# Reading a nanobody interface on YjfN

The site on YjfN, an uncharacterized protein from Escherichia coli O6:H1, poses a mixed chemical problem. Nonpolar side chains lie among charged ones and polar backbone groups, across strands, helix and loops. Covering nonpolar surface is generally rewarding, but a polar group stripped of water needs a new partner, and a binder has to settle both accounts at once.

Our binder is a nanobody (VHH), with three variable loops, CDR1 to CDR3, on a framework. Every structure here is computed, and every binding outcome is inferred from those structures rather than measured.

The target sequence, possibly one domain of the protein: QSAEFASADCVTGLNEIGQISVSNISGDPQDVERIVALKADEQGASWYRIITMYEDQQPDNWRVQAILYA

The starting nanobody: DVQLVESGGGLVQAGGSLRLSCAASGFTSDDYFEYWGRQAPGKGREWVSGIMGDGSPPAYAKSVKGRFTISRDNAKNTLYLQMNNLKPEDTALYYCARYLFGSGGDDYWGQGTQVTVSS

The predicted pose of the binder on its target:
């Protein structure tokens, strides 16, 4: 099972276990979220919340930061 | 009931400018990525520019960077696309869309507004 997105309202009762920054993600917003979910799962998180998403150094390349929860 | 309504398209000469608007209503989630896409005749949909509602810097497709500017008026729940230095290859149906994070791939989009750039 992969980690799931947590809304701002849902995170109030969750235990934050870390934060990730992922860069050089290419593709559409769906691709970005899919990669973040995989990275969160690799870290043992049950939940993730994307807090920033913006263009990296080149067009169509993304940098994203997410908070991870147990 | 969610709705996205685009406006501002039209016929313009190459080198000209247009400003597109996208009014959103009915959405209850604040966790979304909002963007413009376009579809030219005989082609699939192409991502153009996007922005998160939380103040992250906007993103642009390579073909429009430096010419297009995306912005958002949160009070009006309206997304804008300022298109400058338009080229014939920018001719397409432009639509706005909203991707809801955590939805398993749910995209919502409007019917689109036609932009036609003549040489």
């Amino acid at each position: 099972q992969s980690a799931e997105f947590a809304s701002a309202d849902c995170v109030t009762g969750l235990n934050e276990i870390g934060q990730i920054s992922v860069s050089n993600i290419s593709g559409d917003p769906q691709d970005v979220e899919r990669i973040v979910a995989l990275k969160a799962d690799e870290q043992g998180a049950s939940w993730y919340r994307i807090i920033t998403m913006y263009e990296d150094q080149q067009p169509d390349n993304w940098r994203v930061q997410a908070i991870l929860y147990a | 009931d969610v709705q996205l309504v685009e406006s501002g398209g039209g016929l313009v000469q190459a080198g000209g400018s247009l400003r597109l608007s996208c009014a959103a209503s009915g959405f209850t989630s604040d966790d979304y990525f909002e963007y413009w896409g376009r579809q030219a005749p005989g082609k699939g949909r192409e991502w153009v520019s996007g922005i998160m509602g939380d103040g992250s810097p906007p993103a642009y497709a390579k073909s429009v960077k430096g010419r297009f500017t995306i912005s958002r008026d949160n009070a009006k729940n309206t997304l804008y696309l300022q298109m400058n230095n338009l080229k014939p290859e920018d001719t397409a149906l432009y639509y706005c869309a909203r991707y809801l994070f955590g939805s398993g791939g749910d995209d919502y989009w409007g019917q689109g507004t036609q932009v036609t750039v003549s040489s």

Residues are numbered sequentially along each chain, without an antibody scheme. Each mutant is made from the running best and compared with it.

## The helix and the neighboring strand

We begin with Y99F in CDR3. The binder's Tyr99 rests against Pro29, Gln30 and Glu33 of the target helix and forms a hydrogen bond with Glu33. Predicted binding affinity following Y99F turns out lower, so the starting design remains the running best. The mutant cannot be placed reliably on the target, which leaves no new contacts to read. Since phenylalanine is tyrosine without its hydroxyl, the missing bond to Glu33 is the likely cause.

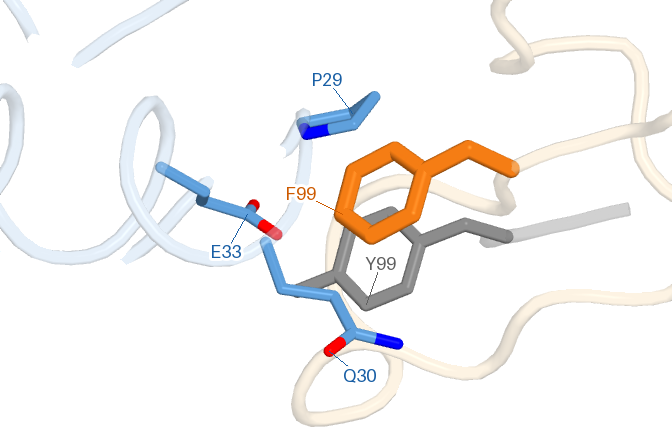
The Y99F swap, with the old side chain in gray, the new one in orange, and target residues Pro29, Gln30 and Glu33 in blue. Dashes in these pictures mark polar contacts in a single prediction; the text counts only contacts that most of the models share.

The next mutant carries M52F in CDR2, where the binder's Met52 touches Met53 on a target strand. It seems from the prediction that M52F, when placed in the running best, is favorable to binding, and the swap is carried forward. Phe52 lies along target Ile50, Ile51, Thr52 and Met53, although binder Tyr99 stops packing against Glu33. A flat, rigid ring probably covers this stretch more fully than a flexible methionine, with less freedom to lose on binding.

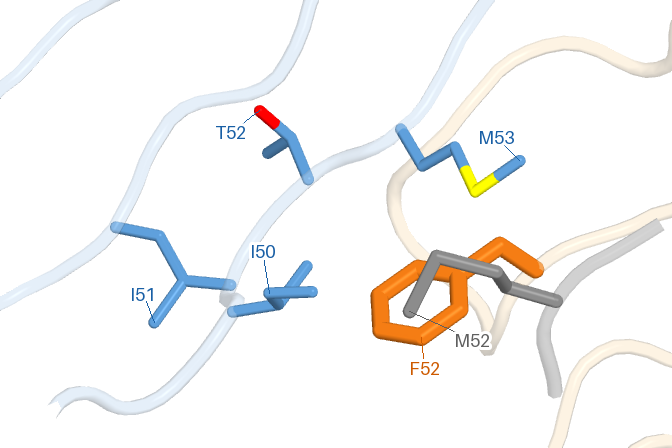
M52F beside target residues Ile50, Ile51, Thr52 and Met53.

F52I then exchanges that ring, which spans target Ile50 through Met53, for a branched aliphatic side chain. With F52I, this binder is predicted to grip the target worse, and Phe52 stays. Ile52 reaches only Thr52 and Met53. Nearby, binder Ser56 loses its hydrogen bond to the target's Met53 backbone, and binder Pro57 leaves target Tyr54. New contacts from binder Asp31, Tyr35 and Trp47 apparently do not compensate, suggesting that hydrophobicity needs a suitable shape to be useful here.

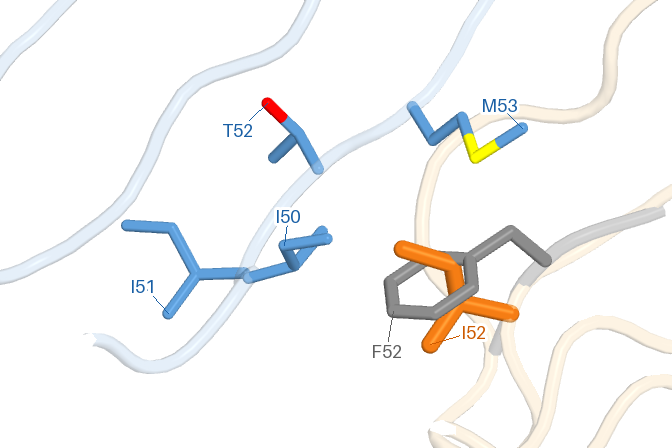
F52I against the target strand from Ile50 to Met53.

## CDR1 and the patch around target Arg49

One mutant combines D31W and G105Y. The binder's Asp31 sits against target Phe5 and forms a salt bridge with Arg49, while its Gly105, in CDR3, only grazes target Gln30. The pair leaves the nanobody a far weaker binder in the prediction, and neither swap is kept. No trustworthy bound arrangement emerges. Losing the salt bridge could be responsible, as could crowding by either large ring or the loss of glycine's flexibility, and this mutant cannot separate them.

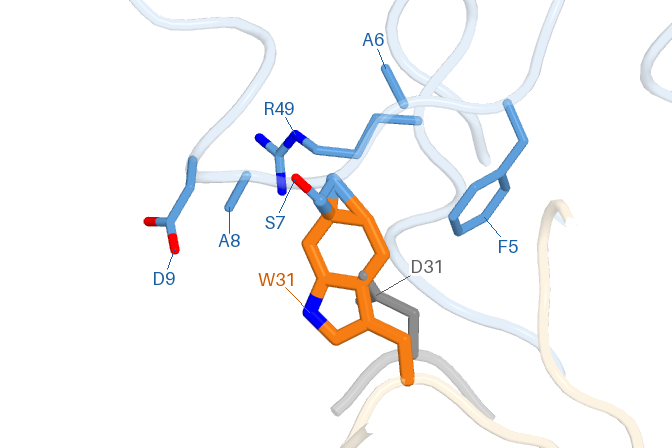
D31W with target residues Phe5 through Asp9 and Arg49.

D31Q changes the same aspartate alone, offering target Phe5 and Arg49 a longer, neutral amide. Computed affinity following D31Q turns out about unchanged, so the running best keeps Asp31. Gln31 contacts target Phe5, Arg49 and Ile50 and hydrogen bonds to the Ile50 backbone. Meanwhile the binder's Asp30 takes over the salt bridge to Arg49 and bonds to the backbone of target Ala8, and its Tyr99 again packs against Glu33. A charge at position 31 thus appears replaceable when other polar contacts make up for it.

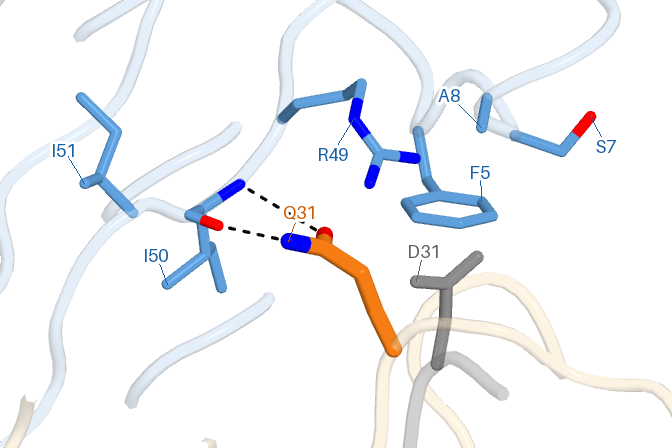
D31Q among target residues including Phe5, Ala8, Arg49 and Ile50.

## The strand backbone and the CDR3 rim

Now consider F33Y together with P57N. In CDR1, the binder's Phe33 nestles against target Pro29, Met53 and Trp62, and in CDR2 its Pro57 leans on target Tyr54. In the model, this pair seems favorable to binding, and both swaps join the running best.

Tyr33 keeps contact with Met53 and Trp62 and adds a hydrogen bond to the Met53 backbone, while Asn57 bonds to the backbone of target Ile51. The nanobody also shifts. Its Asp31 bonds to the target's Ala8 backbone, its Tyr35 meets Pro29, and its Trp47 meets Tyr54. In exchange, binder Ser56, Ala59 and Lys65 lose their respective contacts with target Met53, Trp62 and Glu55. Supplying partners for the strand's backbone plausibly explains the gain, but neither swap can be credited alone.

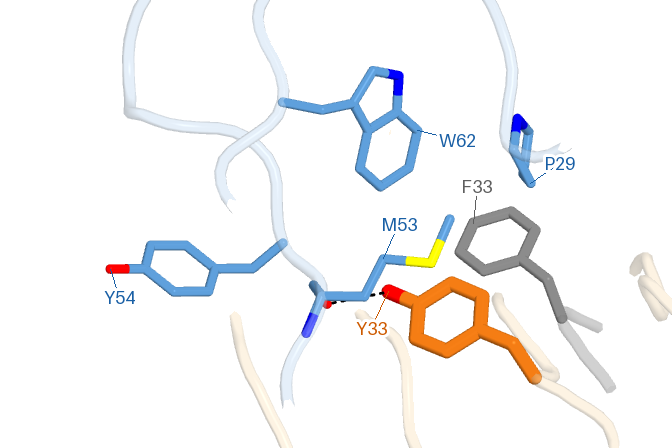
F33Y with target residues Pro29, Met53, Tyr54 and Trp62.

D106P alters a CDR3 aspartate that has no lasting contact with the target. With D106P, the binder is expected to grip the target better, and this mutant becomes the running best. Pro106 merely brushes target Gln30, but binder Phe101 now packs against target Glu33, and binder Asp107 against target Pro29. Proline restricts the backbone, so it may hold the loop in a shape that helps its neighbors. Removing a negative charge could also contribute.

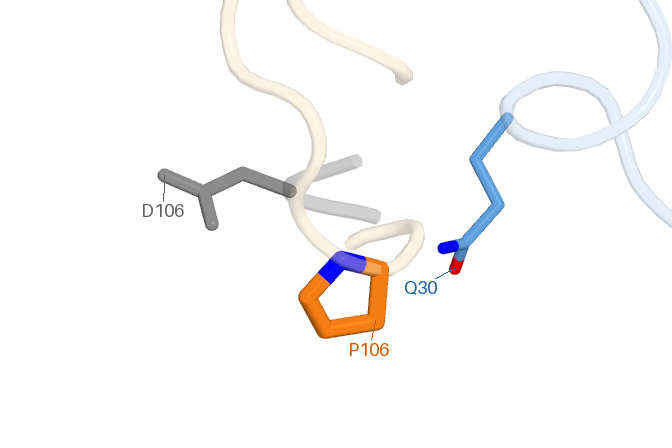
D106P near target Gln30, with the old binder laid onto the new pose.

F52I returns in this changed setting, where Phe52 still covers target Ile50 through Met53. The swap leaves the nanobody a weaker binder by prediction and is set aside. Ile52 now touches Ile50, Ile51 and Thr52 but misses Met53. Binder Asn57 gains contact with Thr52 and the backbone of binder Gly105 bonds to target Gln30, while Phe101 comes away from target Glu33. In both settings, isoleucine seems unable to span what the ring spans.

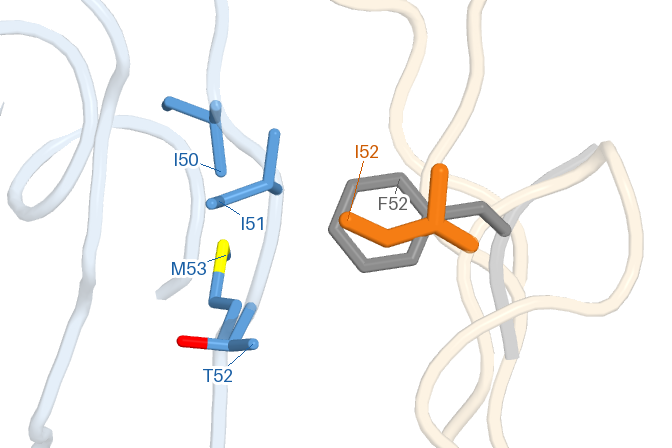
F52I alongside target residues Ile50, Ile51, Thr52 and Met53.

Back in CDR3, D107T replaces the aspartate that rests on target Pro29. Modelled affinity following D107T turns out essentially unchanged, and the running best retains Asp107. Thr107 makes only glancing contact with Pro29, and the backbone of binder Gly105 gains a hydrogen bond to target Gln30. These changes may offset one another, and the charge at 107 appears dispensable.

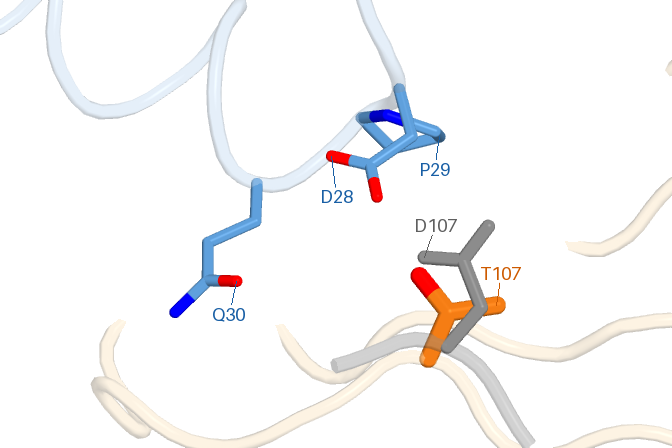
D107T near target residues Asp28, Pro29 and Gln30.

F52L puts leucine, which branches farther from the backbone than isoleucine, in place of the ring lying along target Ile50 through Met53. The prediction suggests that F52L is probably unfavorable to binding, so Phe52 is retained. Leu52 contacts only Ile51, though binder Tyr33 gains target Pro29 and the binder's Gly105 backbone bonds to Gln30. This outcome is less certain, but it fits the idea that coverage of the strand matters.

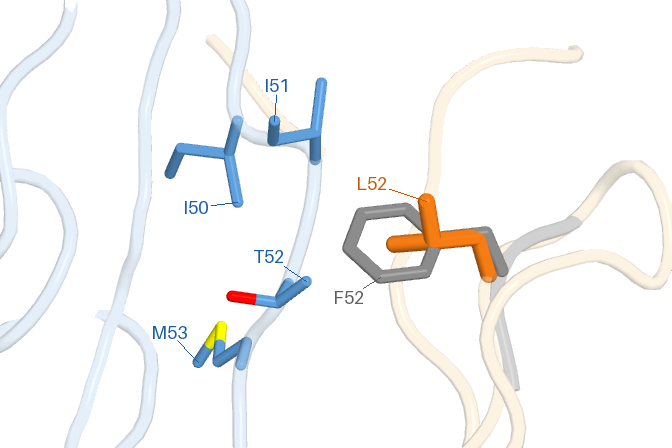
F52L facing target residues Ile50 through Met53.

The following mutant restores two starting residues through F52M and P106D. The binder's Phe52 covers the same target strand, and its Pro106 lightly touches target Gln30. With both swaps, the binder is computed to grip the target worse, and the running best stands. Met52 reaches Ile50, Ile51 and Thr52 but not Met53, and Asp106 finds no stable partner. Binder Asn57 gains target Thr52, but binder Tyr35 and Asp107 lose Pro29, and binder Trp47 loses Trp62. The result agrees with the earlier single swaps, although we cannot apportion the loss.

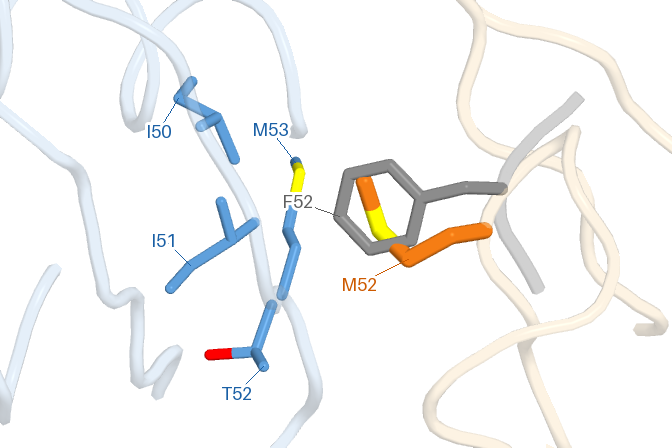
F52M with target residues Ile50, Ile51, Thr52 and Met53.

D107S trades the binder's Asp107, still against target Pro29, for a small, neutral serine. D107S leaves the nanobody a stronger predicted binder and is carried forward. Ser107 scarcely reaches Pro29, and nothing is gained elsewhere, so the contacts do not explain the improvement. Charge removal alone is an incomplete answer, because threonine is also neutral and brings no gain. Serine's smaller, unbranched shape may suit the loop better.

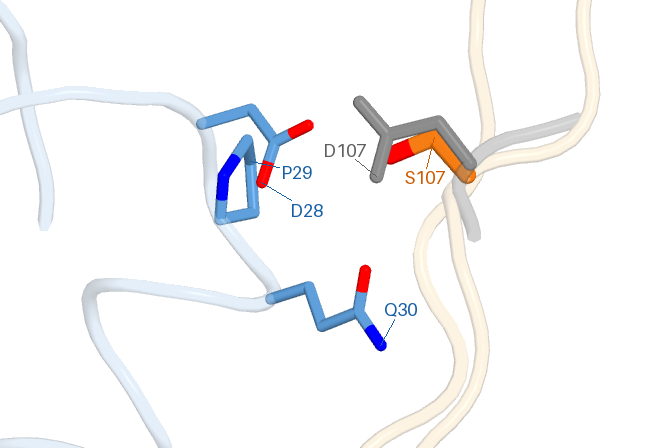
D107S beside target residues Asp28, Pro29 and Gln30.

## The charged target residues Arg49 and Glu33

D31I and Y99T arrive together. The binder's Asp31 touches target Phe5 and pairs with Arg49, while its Tyr99 lies against target Pro29, Gln30 and Glu33, hydrogen bonding to the glutamate. Predicted affinity following these swaps turns out far lower, and both are dropped. The modelled complex is too uncertain to interpret. Isoleucine offers arginine no polar partner, and threonine lacks tyrosine's reach, so either or both could be responsible.

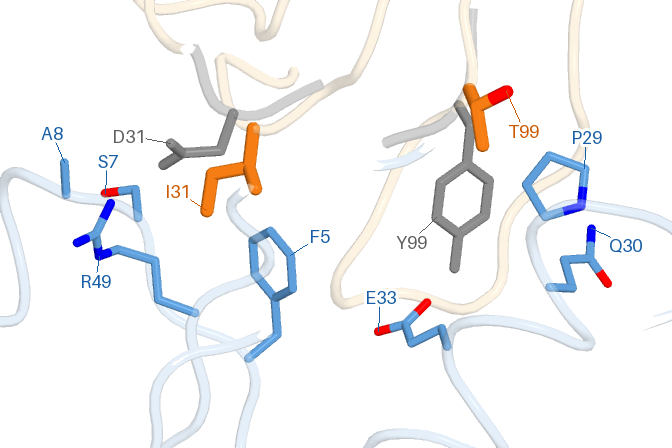
Y99T and D31I with target residues including Phe5, Pro29, Gln30, Glu33 and Arg49.

D31T by itself replaces the binder's partner for target Phe5 and Arg49 with a short, branched alcohol. It seems from the model that D31T is strongly unfavorable to binding, so Asp31 stays. Thr31 only skims target Phe5 and Ser7, and its salt bridge is gone. Binder Phe101 loses target Glu33, and the backbone of binder Gly104 loses its bond to Gln30, although binder Arg45 gains a salt bridge with target Asp28. Compare glutamine, which is also neutral but tolerated in an earlier design. Threonine probably lacks the reach to build substitute contacts, and here Asp30 does not step in.

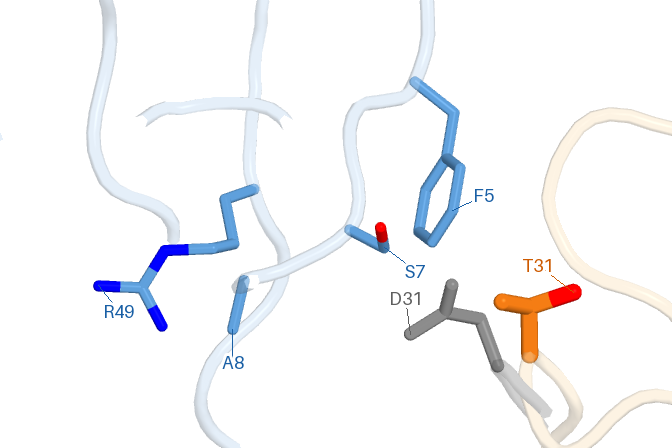
D31T with target residues Phe5, Ser7, Ala8 and Arg49.

## The interface as a whole

The overall best design carries F33Y, M52F, P57N, D106P and D107S. It is predicted to bind far better than the start, and its interface is modelled with confidence.

Its sequence: DVQLVESGGGLVQAGGSLRLSCAASGFTSDDYYEYWGRQAPGKGREWVSGIFGDGSNPAYAKSVKGRFTISRDNAKNTLYLQMNNLKPEDTALYYCARYLFGSGGPSYWGQGTQVTVSS

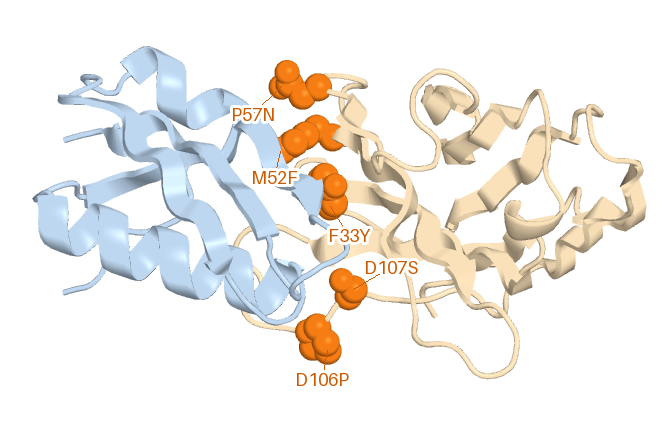
The whole final complex, with the target in pale blue, the binder in pale orange, and side chains that differ from the start as orange spheres.

Along the target strand, the predictions favor aromatic coverage with polar partners for the backbone. Binder Phe52 spans Ile50 through Met53, while binder Tyr33 and Asn57, supported only as a pair, bond to the backbone of Met53 and Ile51. The framework's Trp47 adds packing against target Tyr54, Glu55 and Trp62.

At the helix, they favor a binder tyrosine at 99, whose hydroxyl can bond to target Glu33. Binder Phe101 and the backbones of Gly102 and Gly104 also engage this region, though none is varied. At the rim, proline at 106 and serine at 107 are preferred despite little direct contact. Facing target Arg49, binder position 31 does well with aspartate, and glutamine is comparable in the one setting examined.

The predictions argue against removing the hydroxyl at 99, placing threonine at 31, or replacing the ring at 52 with methionine, isoleucine or probably leucine. Tryptophan and isoleucine at 31, threonine at 99 and tyrosine at 105 also deserve caution, though each appears only in a double mutant.